Nanobody design against a Spirosomataceae antibiotic biosynthesis monooxygenase

Target, antibiotic biosynthesis monooxygenase from Spirosomataceae (possibly a single domain): MITLIATITAKKDAVEAVKAALLNLVKHTIEEPGNIQYVLHQEIENPNIFRFYEQFKDQAAFEYHGQQPYIKAMASNAHLMEKPTVLTFLDLV

Starting nanobody, numbered sequentially rather than by an antibody scheme: QVQLVESGGGLVQVGGSLRLSCVVSGSNFSRAVVGWYRQAPGKRREMVADIDVFGIPIYAGSVKGRFTISRDNAKKTSYLQMNNVKPEDTGVYYCRLNTGNDYWGQGTQVTVSS

The two are predicted to dock like this:
Amino acid sequence: MITLIATITAKKDAVEAVKAALLNLVKHTIEEPGNIQYVLHQEIENPNIFRFYEQFKDQAAFEYHGQQPYIKAMASNAHLMEKPTVLTFLDLV
Amino acid sequence: QVQLVESGGGLVQVGGSLRLSCVVSGSNFSRAVVGWYRQAPGKRREMVADIDVFGIPIYAGSVKGRFTISRDNAKKTSYLQMNNVKPEDTGVYYCRLNTGNDYWGQGTQVTVSS
């Protein structure tokens, strides 16, 4: 099982556009056979910061996710981001 | 132990090209954001380019269209292709690896001469 937090930092004038793009990722990702969880959150104090809680069955499922057209299409939104997406991988304790 | 080793720096003439490389060891390279930052004398370190785990890049406005960042996960290597270099591109170039923690290389000097 692959568990991670993804952190997306939008430019402050692009918050609604980024939120819409990330909700589209949720719509498609939850239909992937290897996806277990894909839950989007927005920070209360810093609403330009979004956090995903993500789980995939295995490494192959995670790599499949990274190869999907909707993930690749996020390249067109790079100009809306303040920082690159950071992935933080987690172990269950 | 995470180690980042930059190479490819040196002298380059205005309008010329240079390719920087950063070889990473001791880390989950494929799971990290990889970047290039630079520092000119008397100035603070600034972002040049970052590339995420899926290969999506972000560039500083001053280098957009002239520099290209790339990554090769199999070789655990990041590249910065610098084209049409300008005197203001002179500085020490640092490789950055972000896994949730920041790791930095020692830097490689780039000097643009007329």

Every structure and binding outcome here came from computation, not from experiment.

1. N98→L, in the nanobody's CDR3, gave a predicted gain. Asparagine and leucine both only grazed V86, on a strand of the target. A nonpolar side chain may suit a valine neighbour better than an amide does, but no new contact accounted for the change. This variant became the parent.

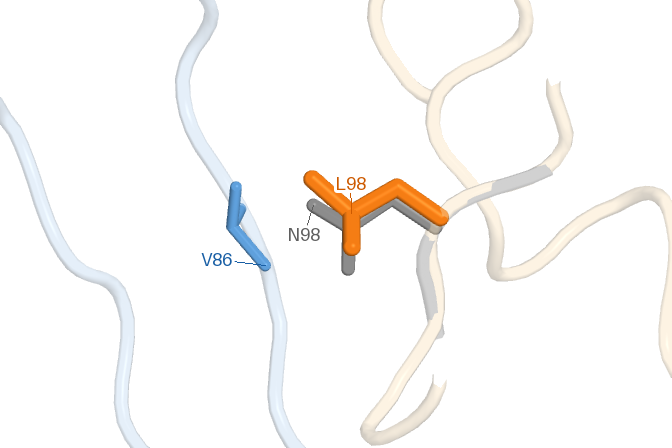
N98→L beside target V86, with the old side chain gray, the new one orange and target residues blue. In every panel, a dashed line is a polar contact in that particular model; the discussion ignores those that don't recur across predictions.

2. With T99→S, also in CDR3, computed binding went up. The substitution removed a methyl group and kept the hydroxyl, and serine made the same marginal contact with target V86 as threonine. The contacts did not explain the gain. S99 was carried forward alongside L98.

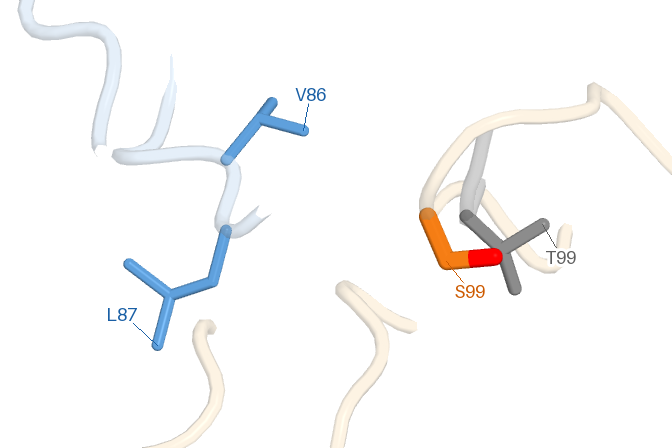
T99→S with target V86 and L87.

3. I56→N in CDR2, combined with S99→M, was predicted to be deleterious. I56 had rested against target M74 and A75, whereas asparagine only brushed G66 and K72. M99 lightly touched target L87 instead of V86. The nanobody shifted, bringing V53 against target F62 and I58 against A78, but R31 lost its hydrogen bond to target Q59, V33 left V86 and D50 left P84. Lost nonpolar contact may have contributed, though neither substitution was isolated. The parent was kept.

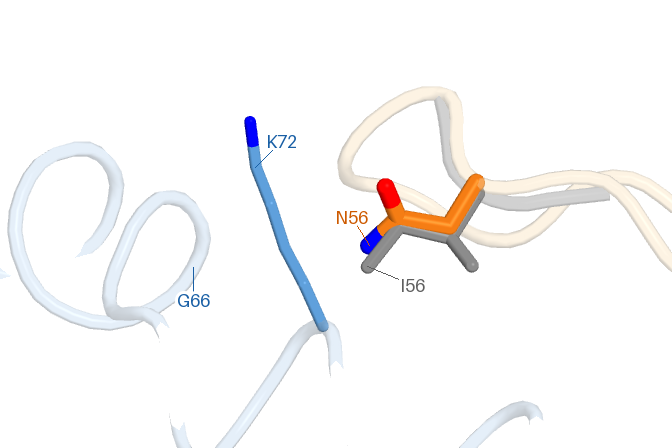
I56→N near target G66 and K72, with the old binder superimposed on the new pose.

4. I58→S in CDR2 brought a predicted loss and was dropped. Isoleucine had lain against target K83 and P84, while the small, polar serine scarcely reached A78. Nanobody I56 exchanged target M74 for K72, V33 lost V86, and the hydrogen bond from R31 to target Q59 disappeared. The isoleucine had probably helped to hold the surrounding interface in position.

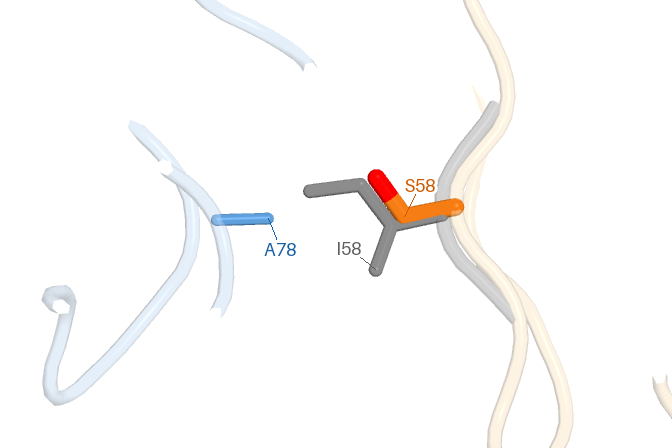
I58→S near target A78, with the old binder superimposed on the new pose.

5. For V33→M in CDR1 together with L98→Y, computed binding went down sharply. Valine had contacted target P84 and V86, but the longer methionine kept only P84. Tyrosine, like leucine, merely skimmed V86. Extra bulk thus added no contact at this part of the target, although either substitution could have caused the loss. Both were discarded.

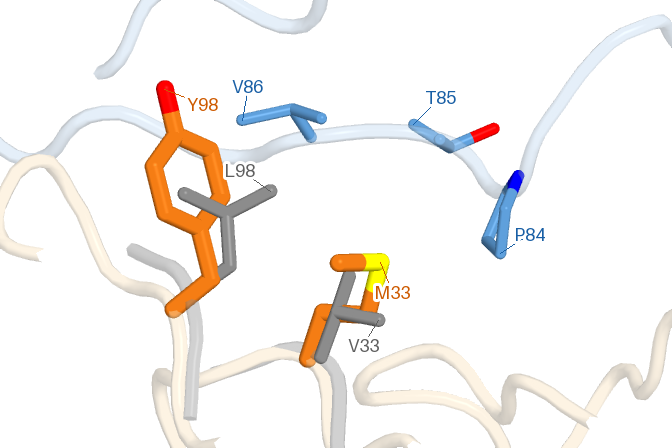
V33→M and L98→Y with target P84, T85 and V86.

6. R31→V in CDR1 and D52→H in CDR2 together produced a large predicted loss. In the parent, R31 hydrogen-bonded to target Q59 and lay against F89, and D52 sat at the edge of target T85. The variant could not be placed reliably on the target, so its contacts were unknown. Valine cannot form arginine's side-chain hydrogen bond, but the histidine may have mattered as well. Neither was retained.

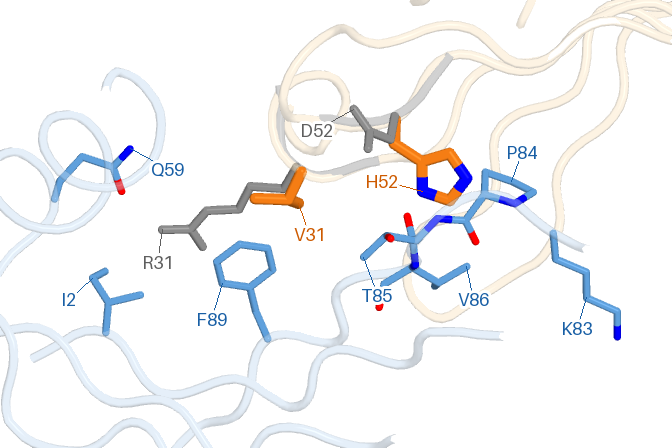
R31→V and D52→H near target Q59, T85 and F89, with the variant overlaid on the earlier design's pose.

7. F54→R in CDR2 was predicted to be strongly deleterious. The phenyl ring had nestled against F62, G66 and I71 in the target's helical region. Arginine retained only I71, and nanobody I56 lost target M74. A flexible, charged side chain was probably a poor replacement for a flat ring on this largely nonpolar surface. F54 stayed.

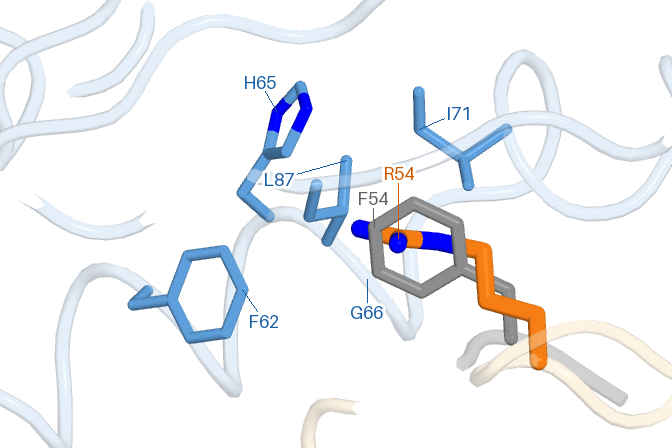
F54→R among target F62, H65, G66 and I71.

8. I56→V sent computed binding steeply down. Valine, one carbon shorter, still met target A75 but no longer reached M74, and a new contact between nanobody I58 and target M81 did not compensate. Since valine is also nonpolar and branched, the result suggested that isoleucine's exact reach mattered. The parent was unchanged.

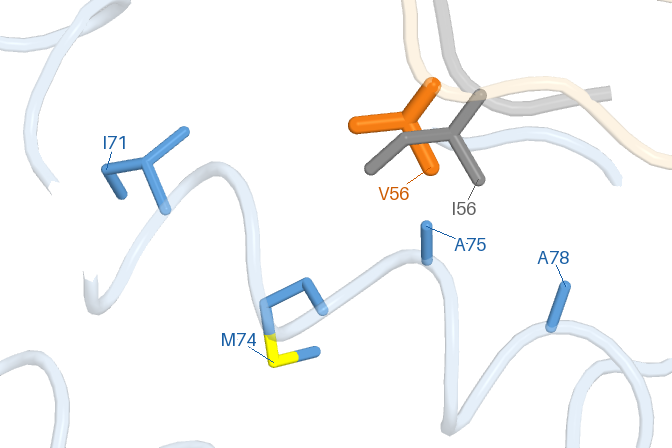
I56→V with target I71, M74, A75 and A78.

9. A large predicted loss followed D52→A. Aspartate and alanine each made only slight contact with T85 in a target loop, and nanobody F54 even gained target H65. The contacts offered no explanation. A small polar side chain might have supported the shape of CDR2, but that remained conjecture. The substitution was not kept.

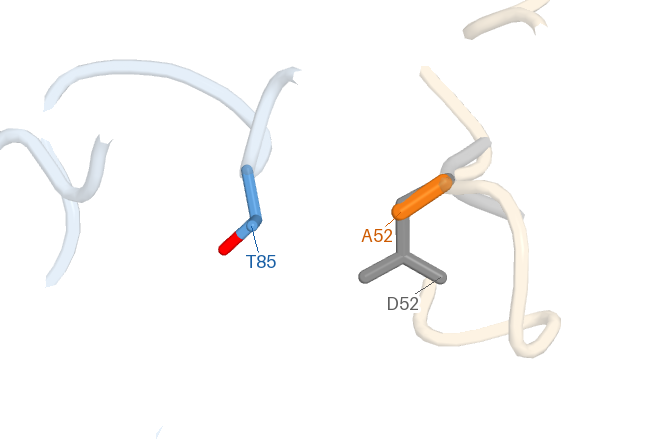
D52→A beside target T85.

10. R31→F was also predicted to be strongly deleterious. Phenylalanine gave up the hydrogen bond to target Q59, kept F89, and added F62 and L87. Nanobody D52 gained contact with target P84 and T85, including a hydrogen bond to the T85 backbone. However, nanobody F54 lost target F62 and G66. The new ring may have competed with F54 for F62, so that its added contacts came at the expense of more valuable ones. R31 was retained.

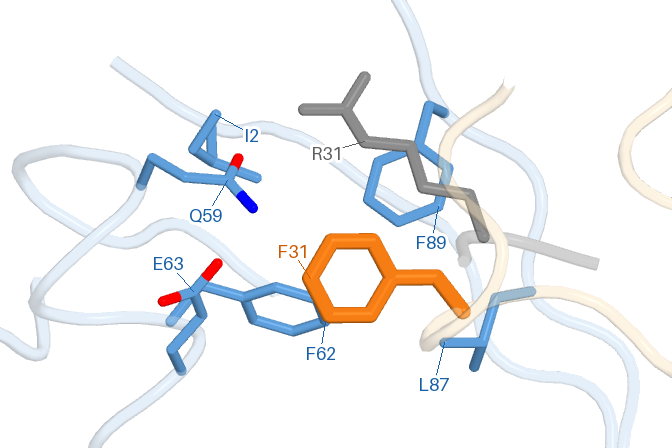
R31→F with target Q59, F62, L87 and F89.

11. V33→T paired with D52→N was predicted to be beneficial. T33 only grazed target T85, where valine had met P84 and V86, and N52 lacked even aspartate's faint contact with T85. The nanobody settled into a different position, in which V53 gained target F62, F54 gained H65, and I56 exchanged M74 for K72. R31 lost its hydrogen bond to target Q59, and D50 drew back from P84. The benefit plausibly came from a better seating of CDR2 on the helices, but could not be assigned to either substitution. This variant became the parent.

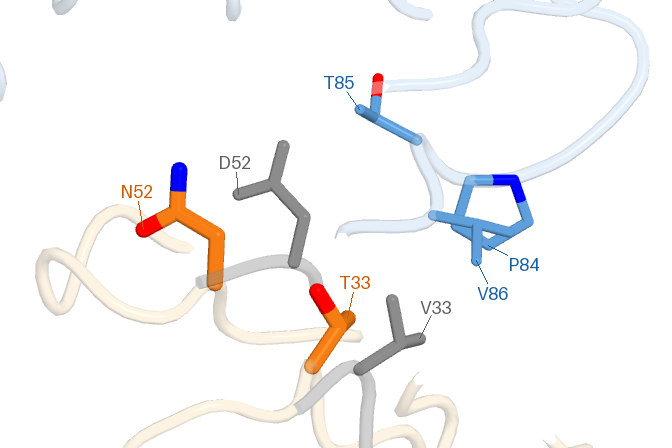
V33→T and D52→N with target P84, T85 and V86.

12. Combining I58→F with R96→T in CDR3 caused a large predicted loss. In the new parent, I58 lay against target A78, and phenylalanine added A75. R96 had lightly touched target P84, while threonine made no consistent contact. Nanobody T33 gained a hydrogen bond to the target's T85 backbone and D50 regained P84, but L98 lost V86. These changes did not clearly explain the outcome, and either the bulky ring or the removed arginine could have been responsible. Both substitutions were dropped.

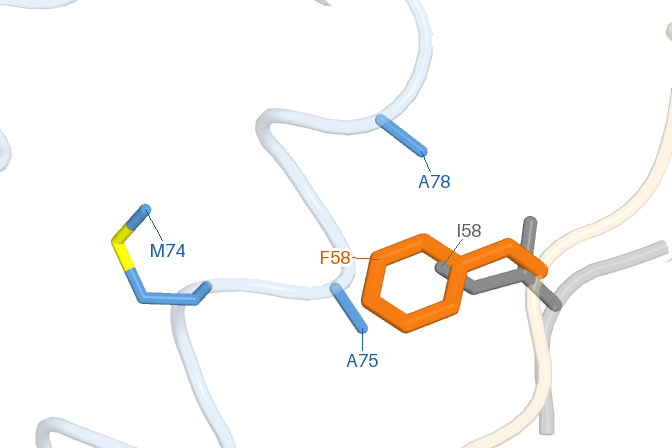
I58→F with target M74, A75 and A78.

13. Computed binding went down markedly with I56→E. Isoleucine now sat against target I71 and K72. Glutamate kept only K72, and nanobody F54 lost target H65. Although an acid beside a lysine might look attractive, no salt bridge was evident. Together with the asparagine and valine variants, this suggested that the site favored both the size and the nonpolar character of isoleucine, which remained in place.

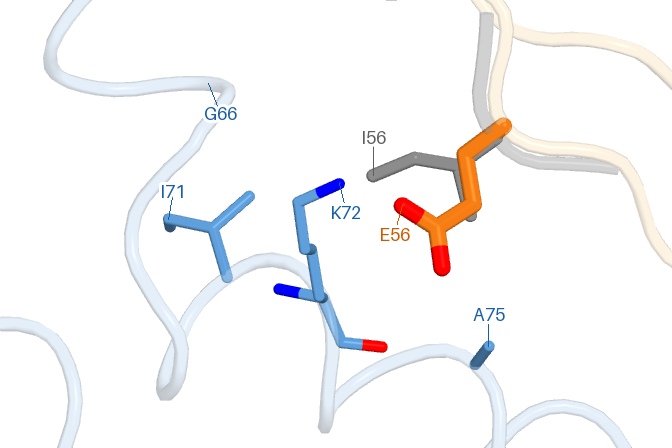
I56→E with target G66, I71, K72 and A75.

14. D50→Y in CDR2, with G100→P in CDR3, yielded a predicted gain. Tyrosine lay against target P84, which aspartate had only skirted. Proline made firm contact with V86 and T88 on the target strand, where glycine had just brushed L87 and T88. Nanobody I58 gained target A75, while L98 lost V86. Aromatic rings often stack well on proline, and P100 may have stiffened CDR3 as well as adding nonpolar surface. Their separate contributions were unknown, and both passed into the parent.

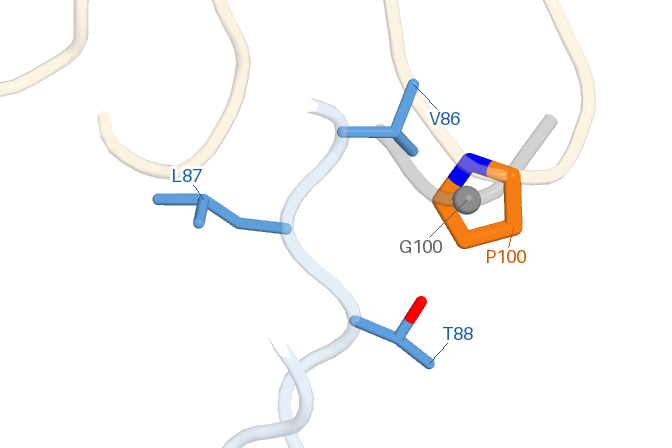
G100→P with target V86, L87 and T88.

15. I58→L was predicted to be deleterious. Isoleucine had spanned target A75 and A78, whereas leucine held only A78, and nanobody I56 lost target I71. Because the two side chains are isomers, the loss pointed to shape rather than size or hydrophobicity. Isoleucine's branching probably fitted the helix surface better, and it was kept.

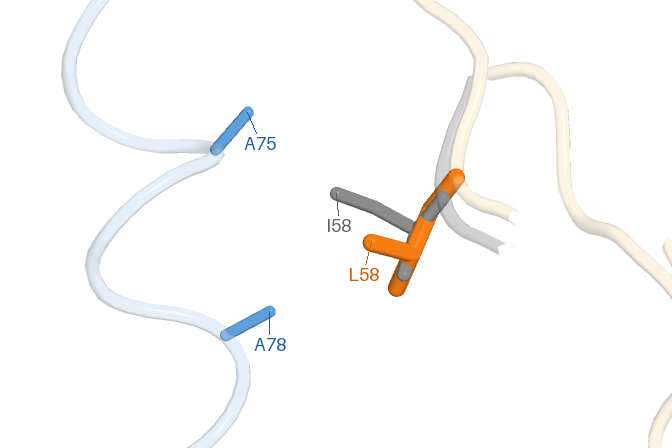
I58→L beside target A75 and A78.

16. The pair Y50→K and F54→W gave a large predicted loss. In the parent, Y50 covered target P84, and F54 contacted F62, H65, G66 and I71. No dependable placement emerged for the variant. Lysine removed a ring from beside the proline, and tryptophan may have been too large for the helical site, but the two effects could not be separated. The parent stood.

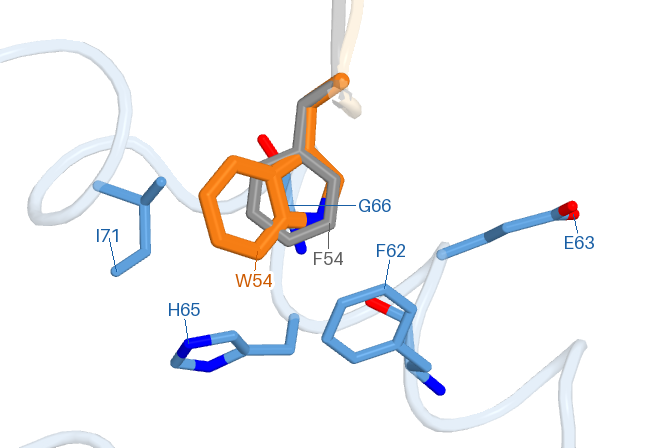
F54→W near target F62, H65, G66 and I71, with the variant overlaid on the earlier design's pose.

17. With R31→T, computed binding went down substantially. Threonine contacted target F89 just as arginine had, although nanobody F54 lost target H65. The parent already lacked the hydrogen bond to target Q59, so that bond could not explain the preference for arginine. Its length or charge may have helped to orient the nanobody. The substitution was discarded.

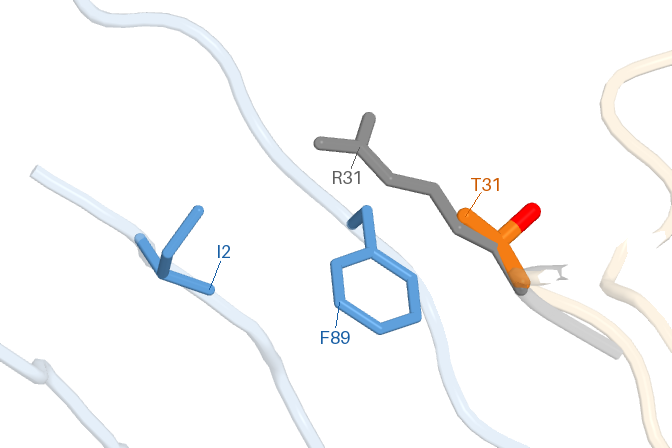
R31→T with target I2 and F89.

The best design was variant 14, which carried V33→T, D50→Y, D52→N, N98→L, T99→S and G100→P. It showed a large predicted gain over the starting nanobody, and its interface was modelled with confidence.

Final nanobody: QVQLVESGGGLVQVGGSLRLSCVVSGSNFSRATVGWYRQAPGKRREMVAYINVFGIPIYAGSVKGRFTISRDNAKKTSYLQMNNVKPEDTGVYYCRLLSPNDYWGQGTQVTVSS

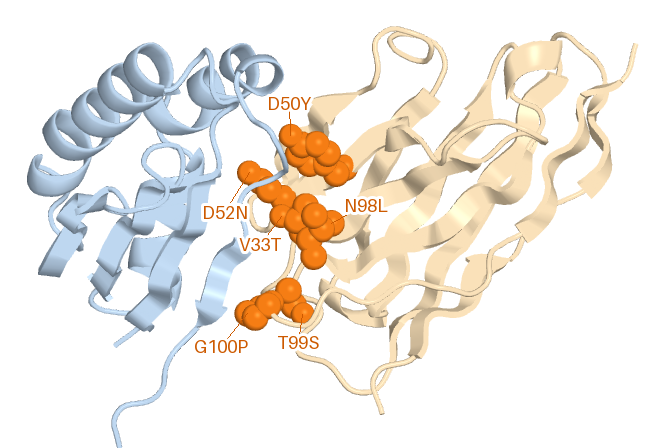
The whole final complex, with the target pale blue, the binder pale orange and side chains that differ from the start as orange spheres.

On the target's helices, the predictions favored a closely fitted, nonpolar CDR2. Nanobody F54 supplied a phenyl ring for target F62, H65, G66 and I71, with V53 bridging F62 and L87. Isoleucine was preferred at nanobody position 56, against target I71 and K72, and at 58, against A75 and A78. Even the conservative I56→V and I58→L lowered computed binding.

Along the target's loop and strand, the favored design placed Y50 and L98 against P84, P100 against V86 and T88, and R31 against F89. Every variant that replaced R31 brought a large predicted loss. Small polar side chains at nanobody positions 33, 52 and 99 were favored despite little direct contact, although T33 with N52, like Y50 with P100, was supported only as a pair.

The predictions argued against charged side chains at nanobody positions 54 and 56, serine at 58, alanine at 52, and a ring at 31 that could crowd F54. Added bulk at 33, 54, 58, 98 or 99 was also disfavored, though each was tested only alongside another substitution. Overall, they favored preserving the fit of CDR2 on the helices while adding nonpolar contact around target P84, V86 and T88.